Client: The target is a bacteriocin immunity protein from Lacticaseibacillus: MAVDEKQALIAKMLKLQHLFEPQTDEISQEVVVKIKQVVDRLAKKRIQGANIEPEVHPVSIFIRDRMLDHHYQITAEQRDALFDMEEAAQEIAKKFFISFPGISGPL

The starting nanobody, numbered sequentially, is: QVQLQESGGGLVQAGGSLRLSCKASGIIVEDYMMTWYRQAPGKERELVALIHTDDLTVTVDSVKGRFTISRDNVQNTVYLEMNNLKPEDTAVYYCNAFNADTVKDYWGQGTQVTVSS

The predicted pose of the binder on its target:
Amino acid sequence: MAVDEKQALIAKMLKLQHLFEPQTDEISQEVVVKIKQVVDRLAKKRIQGANIEPEVHPVSIFIRDRMLDHHYQITAEQRDALFDMEEAAQEIAKKFFISFPGISGPL
Amino acid sequence: QVQLQESGGGLVQAGGSLRLSCKASGIIVEDYMMTWYRQAPGKERELVALIHTDDLTVTVDSVKGRFTISRDNVQNTVYLEMNNLKPEDTAVYYCNAFNADTVKDYWGQGTQVTVSS
């Protein structure tokens, strides 16, 4: 059910949040805030199905842009949690490509 | 002005149960992302469970199946029902309310849970 998968995704995002929370530098604090705001949006009932993965992307982009542009470094544990979040969001999105009649369908 | 008051902590034997309460004033819990955190001695504070306005709940893997978060909108109170408690659940438990628009957290003072083996 989509609710169970969204809850599992949010749990992975909370793990990512936890790994950044002890770091007091400005970028790490901004990462925590971004995650919390996205979790709040994801938790809303209207965010279902194909709408889930796009809400997660801003977290990924925020962290990865800082790594490229500001030499922001993350730990191996933080990197693994980031990948887990991204994979979970992508797995949810794949179900909507497969579930649509157009993949197998007419024409 | 905003106050969160935790209660229901105490000493319990392993395998036992407790229910924590977080009574709020100055906010309406139904409108906030409400979260339970815990902090064991010498460890970082960690998120345990959250509940959102649409009754979506999330629990972390270490307590999944044992802890349940819930909300009573009439009493303006959030609960954490803890079952099958283990010594590693020993911590101070804190209630948090997060406002995503103002980016503000409100925290309670905490309630101690001690699980003896």

Consultant: All structures and outcomes here are computed rather than measured, with each effect judged by comparing predicted interfaces.

Client: What happens with His52Ile and Leu56Ser in the binder's CDR2? His52 hydrogen-bonds to target Asp40 and touches Ala43 and Lys44, while Leu56 rests against target Gln7 and Ala43.

Consultant: The pair is expected to hurt, so the starting design remains the reference. Ile52 still touches target Ala43 and Lys44, and Ser56 hydrogen-bonds to the Ala43 backbone. The bonds to Asp40 are gone, but this variant cannot separate the two changes.

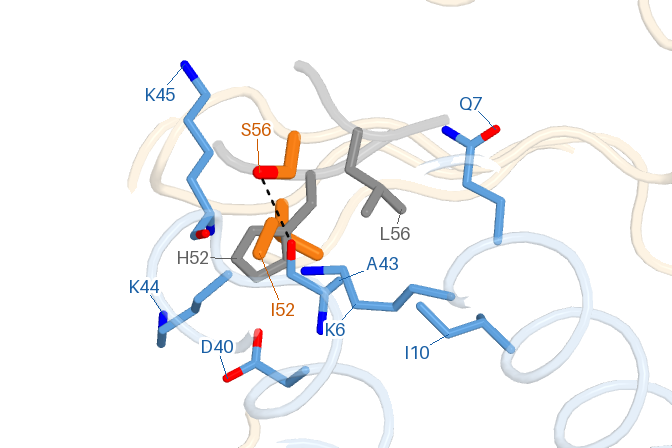
His52Ile and Leu56Ser, with old side chains gray, new ones orange, and target residues including Gln7, Asp40, Ala43 and Lys44 blue. In every panel, a dashed line is a polar contact in that particular model; the text goes by what most predictions agree on, which may be fewer bonds.

Client: And Leu56Ala alone, trimming that leucine beside target Gln7 and Ala43?

Consultant: It is predicted to bind more weakly and is dropped. Ala56 touches target Lys45 instead, and binder Tyr37 loses its hydrogen bond to target Gln17. Alanine offers neither bulk nor a polar group, which may let the binder shift, and new framework salt bridges apparently do not compensate.

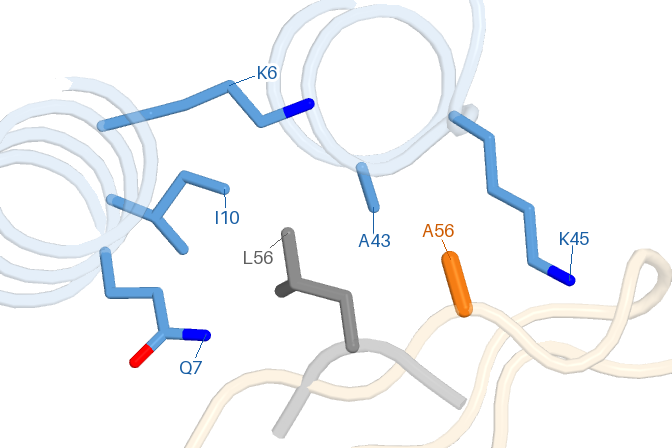
Leu56Ala with target Gln7, Ile10, Ala43 and Lys45.

Client: CDR2's Leu50 lies against target Leu14. What does Leu50Ser do?

Consultant: The change is predicted to be neutral, and the reference stands. Serine only grazes target Leu14, and binder His52 loses its hydrogen bonds to target Asp40. The contacts do not explain why these losses cost so little.

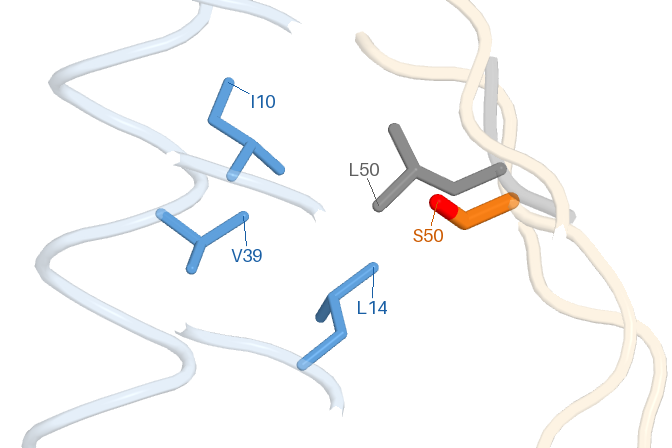
Leu50Ser with target Ile10, Leu14 and Val39.

Client: How about Asp54Gln with Leu56Arg? In CDR2, Asp54 touches target Lys44 and bonds to the Lys45 backbone, while Leu56 meets target Gln7 and Ala43.

Consultant: This is a far poorer predicted binder, so neither change stays. The nanobody cannot be placed reliably on the target. Removing a negative charge and adding a positive one near two target lysines is a plausible cause.

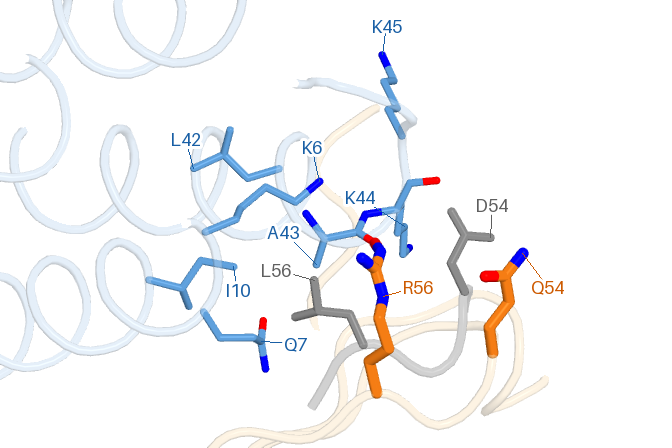
Asp54Gln and Leu56Arg with target Gln7, Ala43, Lys44 and Lys45.

Client: Suppose His52Ile comes with Thr53Asp. The histidine bonds to target Asp40, and its CDR2 neighbor Thr53 has no steady partner.

Consultant: Together they are expected to help, and this becomes the reference. Ile52 sits against target Val39 and Ala43. Binder Asp55 forms a salt bridge with target Lys45, as binder Asp54 loses its contacts. Asp53 only brushes target Ala43, but a more acidic loop may suit the nearby lysines. This comparison alone cannot divide the credit.

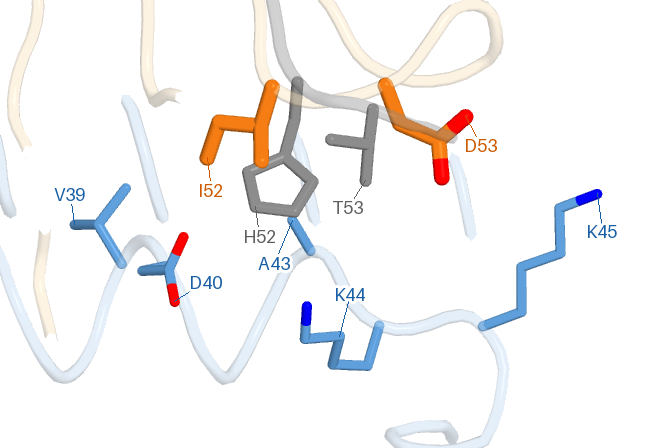
His52Ile and Thr53Asp with target Val39, Asp40, Ala43, Lys44 and Lys45.

Client: In CDR3, Ala100 touches target Gln37 and Asp40, and its backbone bonds to Gln37. What about Ala100Gln?

Consultant: It is predicted to be strongly deleterious, so alanine stays. Gln100 reaches target Arg41 with a hydrogen bond, and its backbone bond moves to target Asp40. Meanwhile CDR2 loses contacts with target Ile10, Val39 and Lys45, suggesting that accommodating the longer side chain disturbs the fit elsewhere.

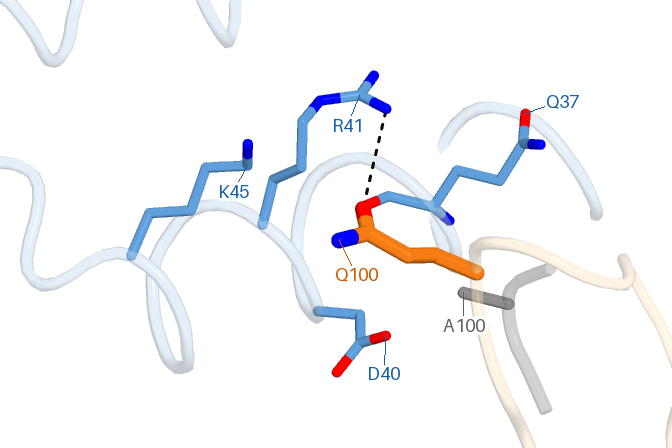
Ala100Gln with target Gln37, Asp40 and Arg41.

Client: Binder Leu56 now leans on target Lys6 and Ile10. How does Leu56Phe fare?

Consultant: The variant is predicted to bind more tightly and takes over as the reference. Phe56 lies against target Gln7, Ile10 and Ala43. Its broad ring probably covers more of the surface between those helical stretches.

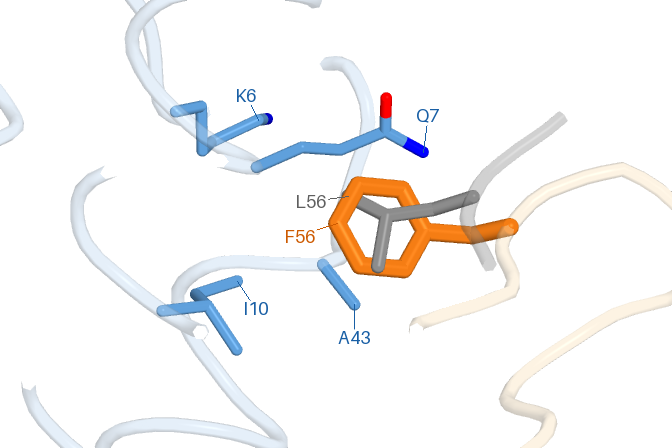
Leu56Phe with target Lys6, Gln7, Ile10 and Ala43.

Client: What if Phe56Ser removes that ring from target Gln7, Ile10 and Ala43, while Phe98Met replaces the CDR3 ring lying on target Lys36 and Gln37?

Consultant: That is expected to be a much weaker binder, and it is set aside. No dependable bound arrangement emerges, so there are no new contacts to read. Either change, or their combination, could be responsible.

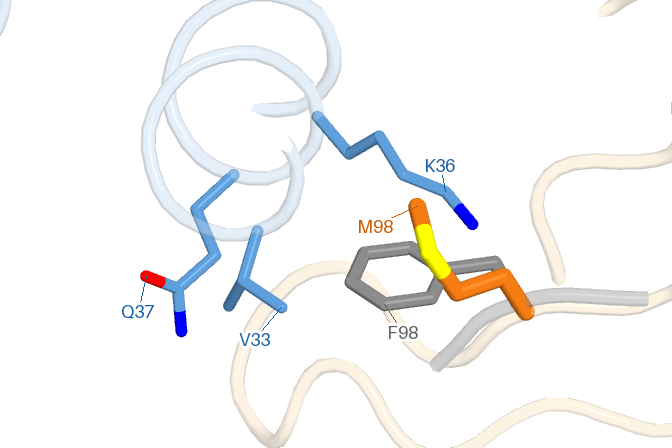
Phe98Met, overlaid on the earlier design's pose, with target Val33, Lys36 and Gln37.

Client: And Ala100Ser, at the binder alanine beside target Gln37 and Asp40?

Consultant: It is expected to hurt, leaving the reference unchanged. Ser100 keeps those contacts and adds hydrogen bonds to target Asp40, while binder Asp55 loses its salt bridge to target Lys45. A buried hydroxyl must give up its bonds to water, so the new bonds may not repay the cost.

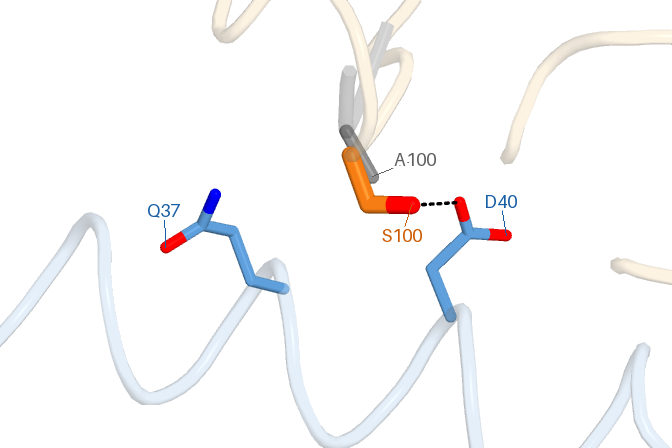
Ala100Ser with target Gln37 and Asp40.

Client: What does Phe56Ser do by itself, given the ring's contacts with target Gln7, Ile10 and Ala43?

Consultant: It gives a better predicted binder and is carried forward. Ser56 hydrogen-bonds to the backbone of target Ala43. Binder Ile52 gains target Lys44, and binder Asp54 forms backbone hydrogen bonds with target Lys45, while the binder's Asp55 bridge disappears. The small polar residue seems to let CDR2 settle against the target's loop.

Two inferences follow. The earlier pairing with Phe98Met differs from this variant only at position 98, which implicates the methionine. And the first variant differs only in lacking Thr53Asp, so Asp53 appears to make Ile52 and Ser56 work together.

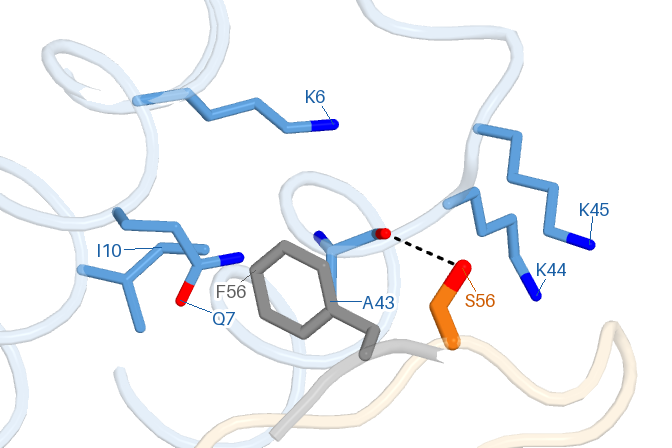
Phe56Ser with target Gln7, Ile10, Ala43, Lys44 and Lys45.

Client: With binder Asp54 now hydrogen-bonded to target Lys45, what comes of Asp54Gln?

Consultant: Binding is predicted to be much weaker, so aspartate is retained. Gln54 hardly reaches target Lys45, and binder Ile52 loses target Lys44. Glutamine is longer and uncharged, and probably cannot reproduce aspartate's close fit to this basic loop.

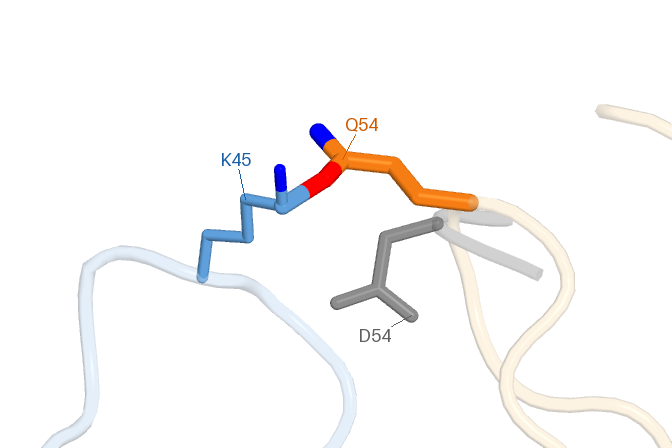
Asp54Gln with target Lys45, the old binder overlaid on the new pose.

Client: Consider Asp55Gly in CDR2 with Val103Gly in CDR3. Asp55 currently has no lasting contact, and Val103 touches target Val33.

Consultant: The pair is predicted to be beneficial, and both changes enter the reference. Gly55 has no steady partner either, and Gly103 only skims target Val33 and Gln37. Binder Phe98 gains contact with Val33, while binder Ala100 stops packing against Gln37. Glycine's flexibility might let the loops seat more comfortably, but neither change can be credited separately.

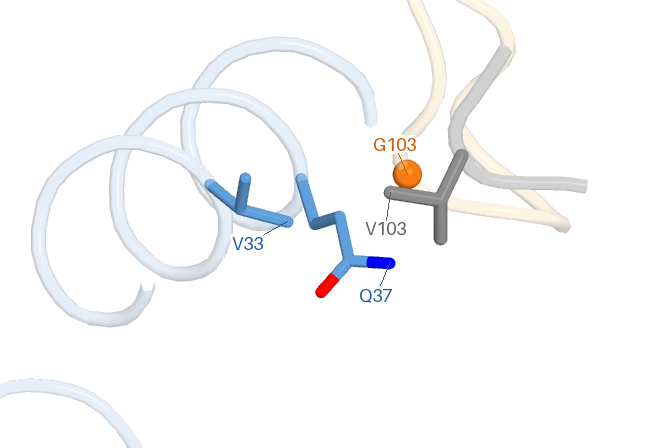
Val103Gly with target Val33 and Gln37.

Client: Binder Ile52 rests on target Ala43 and Lys44. What about Ile52Trp?

Consultant: That is expected to hurt badly and is not kept. The prediction finds no trustworthy placement for the binder. Tryptophan's double ring is probably too large for the space where CDR2 meets the end of the target helix.

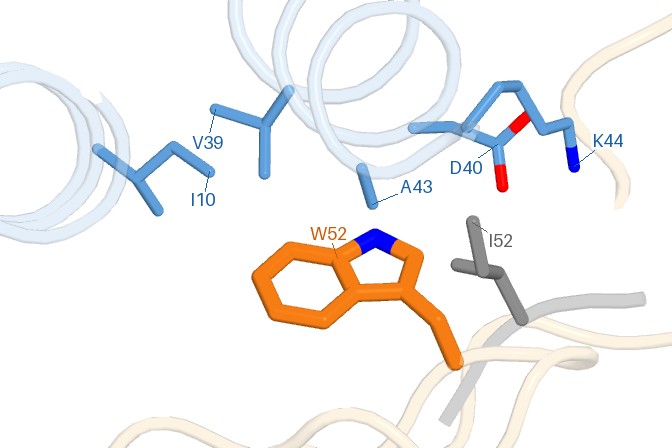
Ile52Trp with target Val39, Asp40, Ala43 and Lys44.

Client: How do Phe98Asp and Gly103Gln fare in CDR3? Phe98 covers target Val33, Lys36 and Gln37, while Gly103 makes only glancing contact with Val33 and Gln37.

Consultant: The variant is a far poorer predicted binder, and the reference holds. Its position on the target is too uncertain to assign contacts. Losing the aromatic surface would fit the Phe98Met result, even though aspartate might seem attractive beside a lysine, but Gln103 could also contribute.

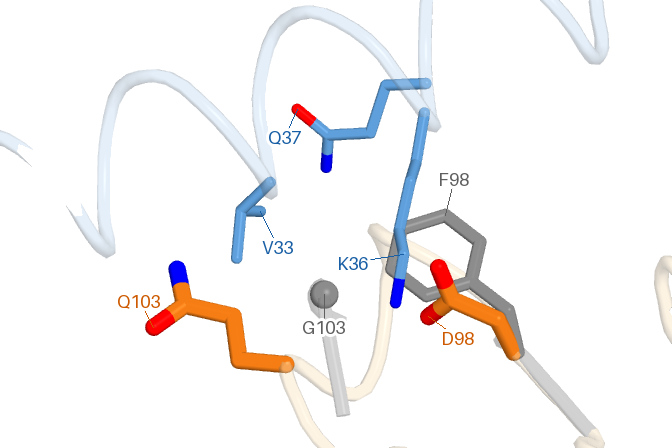
Phe98Asp and Gly103Gln, overlaid on the earlier design's pose, with target Val33, Lys36 and Gln37.

Client: And Ile52Asp, putting a charge where the binder's isoleucine meets target Ala43 and Lys44?

Consultant: It is predicted to bind far more weakly, so isoleucine stays. Asp52 does form a salt bridge with target Lys44, but it also sits close to the target's negative Asp40, and binder Asp54 loses part of its hold on target Lys45. Repulsion and the disturbed loop likely outweigh the bridge.

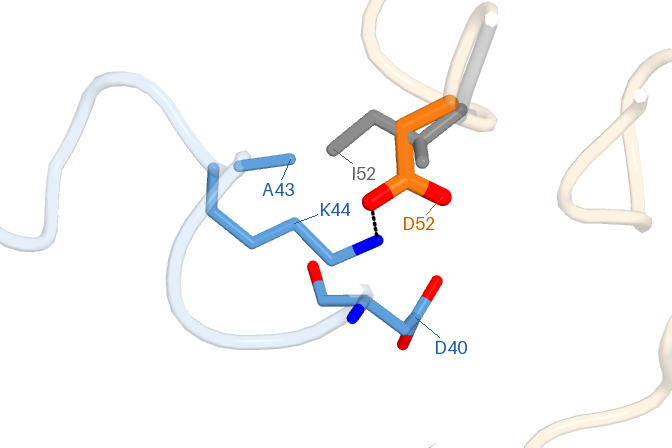
Ile52Asp with target Asp40, Ala43 and Lys44.

Client: What if Asp54Gln is paired with Asp101Ser? Binder Asp54 bonds to target Lys45, and CDR3's Asp101 just brushes target Gln37.

Consultant: The combination is predicted to be strongly deleterious and is discarded. Gln54 has no stable contact, while Ser101 brushes target Gln37 much as before. Since Asp54Gln alone is also expected to hurt badly, it is the likelier cause.

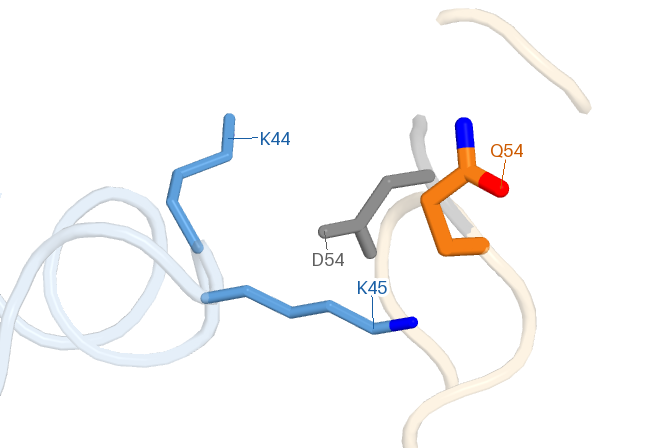
Asp54Gln with target Lys44 and Lys45.

Client: What about Asp54Pro, at that same partner of target Lys45?

Consultant: A much weaker binder is expected, so Asp54 remains. Pro54 makes no steady contact, binder Asp53 loses its salt bridge to target Lys44, and binder Ser56 loses its bond to target Ala43. Proline lacks both the carboxylate and a backbone amide hydrogen, and its rigid ring may distort the neighboring positions too.

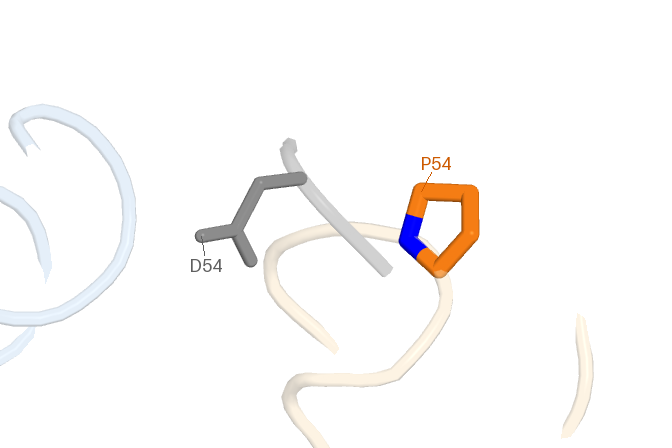
Asp54Pro, the old binder overlaid on the new pose.

Client: Ile52Leu and Asp53Gly alter adjacent binder residues. Ile52 touches target Ala43 and Lys44, and Asp53 pairs with that lysine. What is the result?

Consultant: They are expected to hurt greatly, and neither is adopted. Leu52 touches only target Ala43, Gly53 has no partner, and binder Asp54 lets go of target Lys45. Losing the salt bridge fits the earlier evidence for Asp53, though leucine's different branching may matter as well.

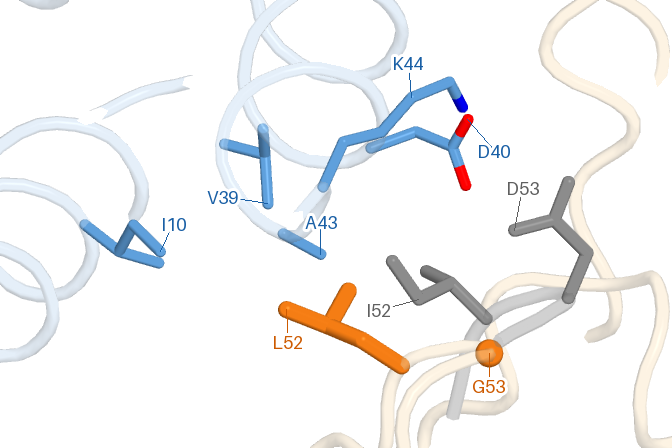
Ile52Leu and Asp53Gly with target Val39, Asp40, Ala43 and Lys44.

Client: Binder Leu50 now lightly touches target Val39. What does Leu50Ala do?

Consultant: It makes a far poorer predicted binder, so leucine is kept. Ala50 has no steady contact, and binder Val58 gains one with target Leu14. These contacts do not explain so large an effect, especially as Leu50Ser is predicted to be neutral in the starting design.

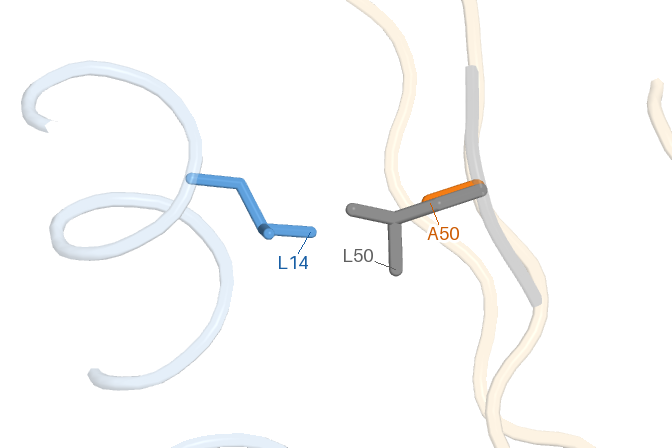
Leu50Ala with target Leu14, the old binder overlaid on the new pose.

Client: Which design comes out best overall?

Consultant: The one carrying His52Ile, Thr53Asp, Asp55Gly, Leu56Ser and Val103Gly. It is predicted to bind far more tightly than the starting nanobody, and its interface is modelled with confidence.

Its sequence is: QVQLQESGGGLVQAGGSLRLSCKASGIIVEDYMMTWYRQAPGKERELVALIIDDGSTVTVDSVKGRFTISRDNVQNTVYLEMNNLKPEDTAVYYCNAFNADTGKDYWGQGTQVTVSS

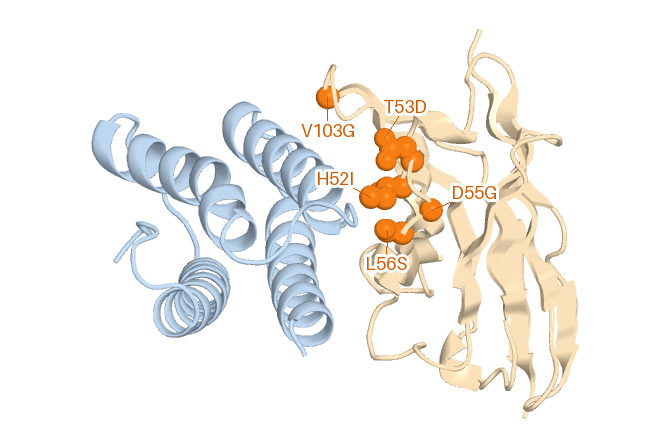
The whole final complex, with the target pale blue, the binder pale orange, and side chains that differ from the start as orange spheres.

Client: So what does this target want from a binder?

Consultant: The predictions favor a compact, acidic CDR2 against the target's Ala43, Lys44 and Lys45. Binder Ile52 supplies moderate hydrophobic bulk, Asp53 pairs with target Lys44, Asp54 hydrogen-bonds with target Lys45, and Ser56 bonds to the backbone of target Ala43. These appear to work as a set, since Ile52 with Ser56 is favored only alongside Asp53. Glycines at binder positions 55 and 103 are favored as a pair.

Along the target helix from Val33 to Asp40, the predictions favor an aromatic ring at binder position 98 and a small, nonpolar alanine at 100. Other modelled contacts are untested by any change: binder Met33 and Asp105 meet target Lys36, while binder Tyr37, Leu47 and Val58 meet target Gln17, Leu14 and Ile10, respectively.

On the binder, the predictions argue against tryptophan or a negative charge at 52, glutamine or proline at 54, losing the ring at 98, larger polar residues at 100, and alanine at 50 or 56. They favor preserving the fit of the whole CDR2 loop over adding an isolated hydrogen bond or salt bridge.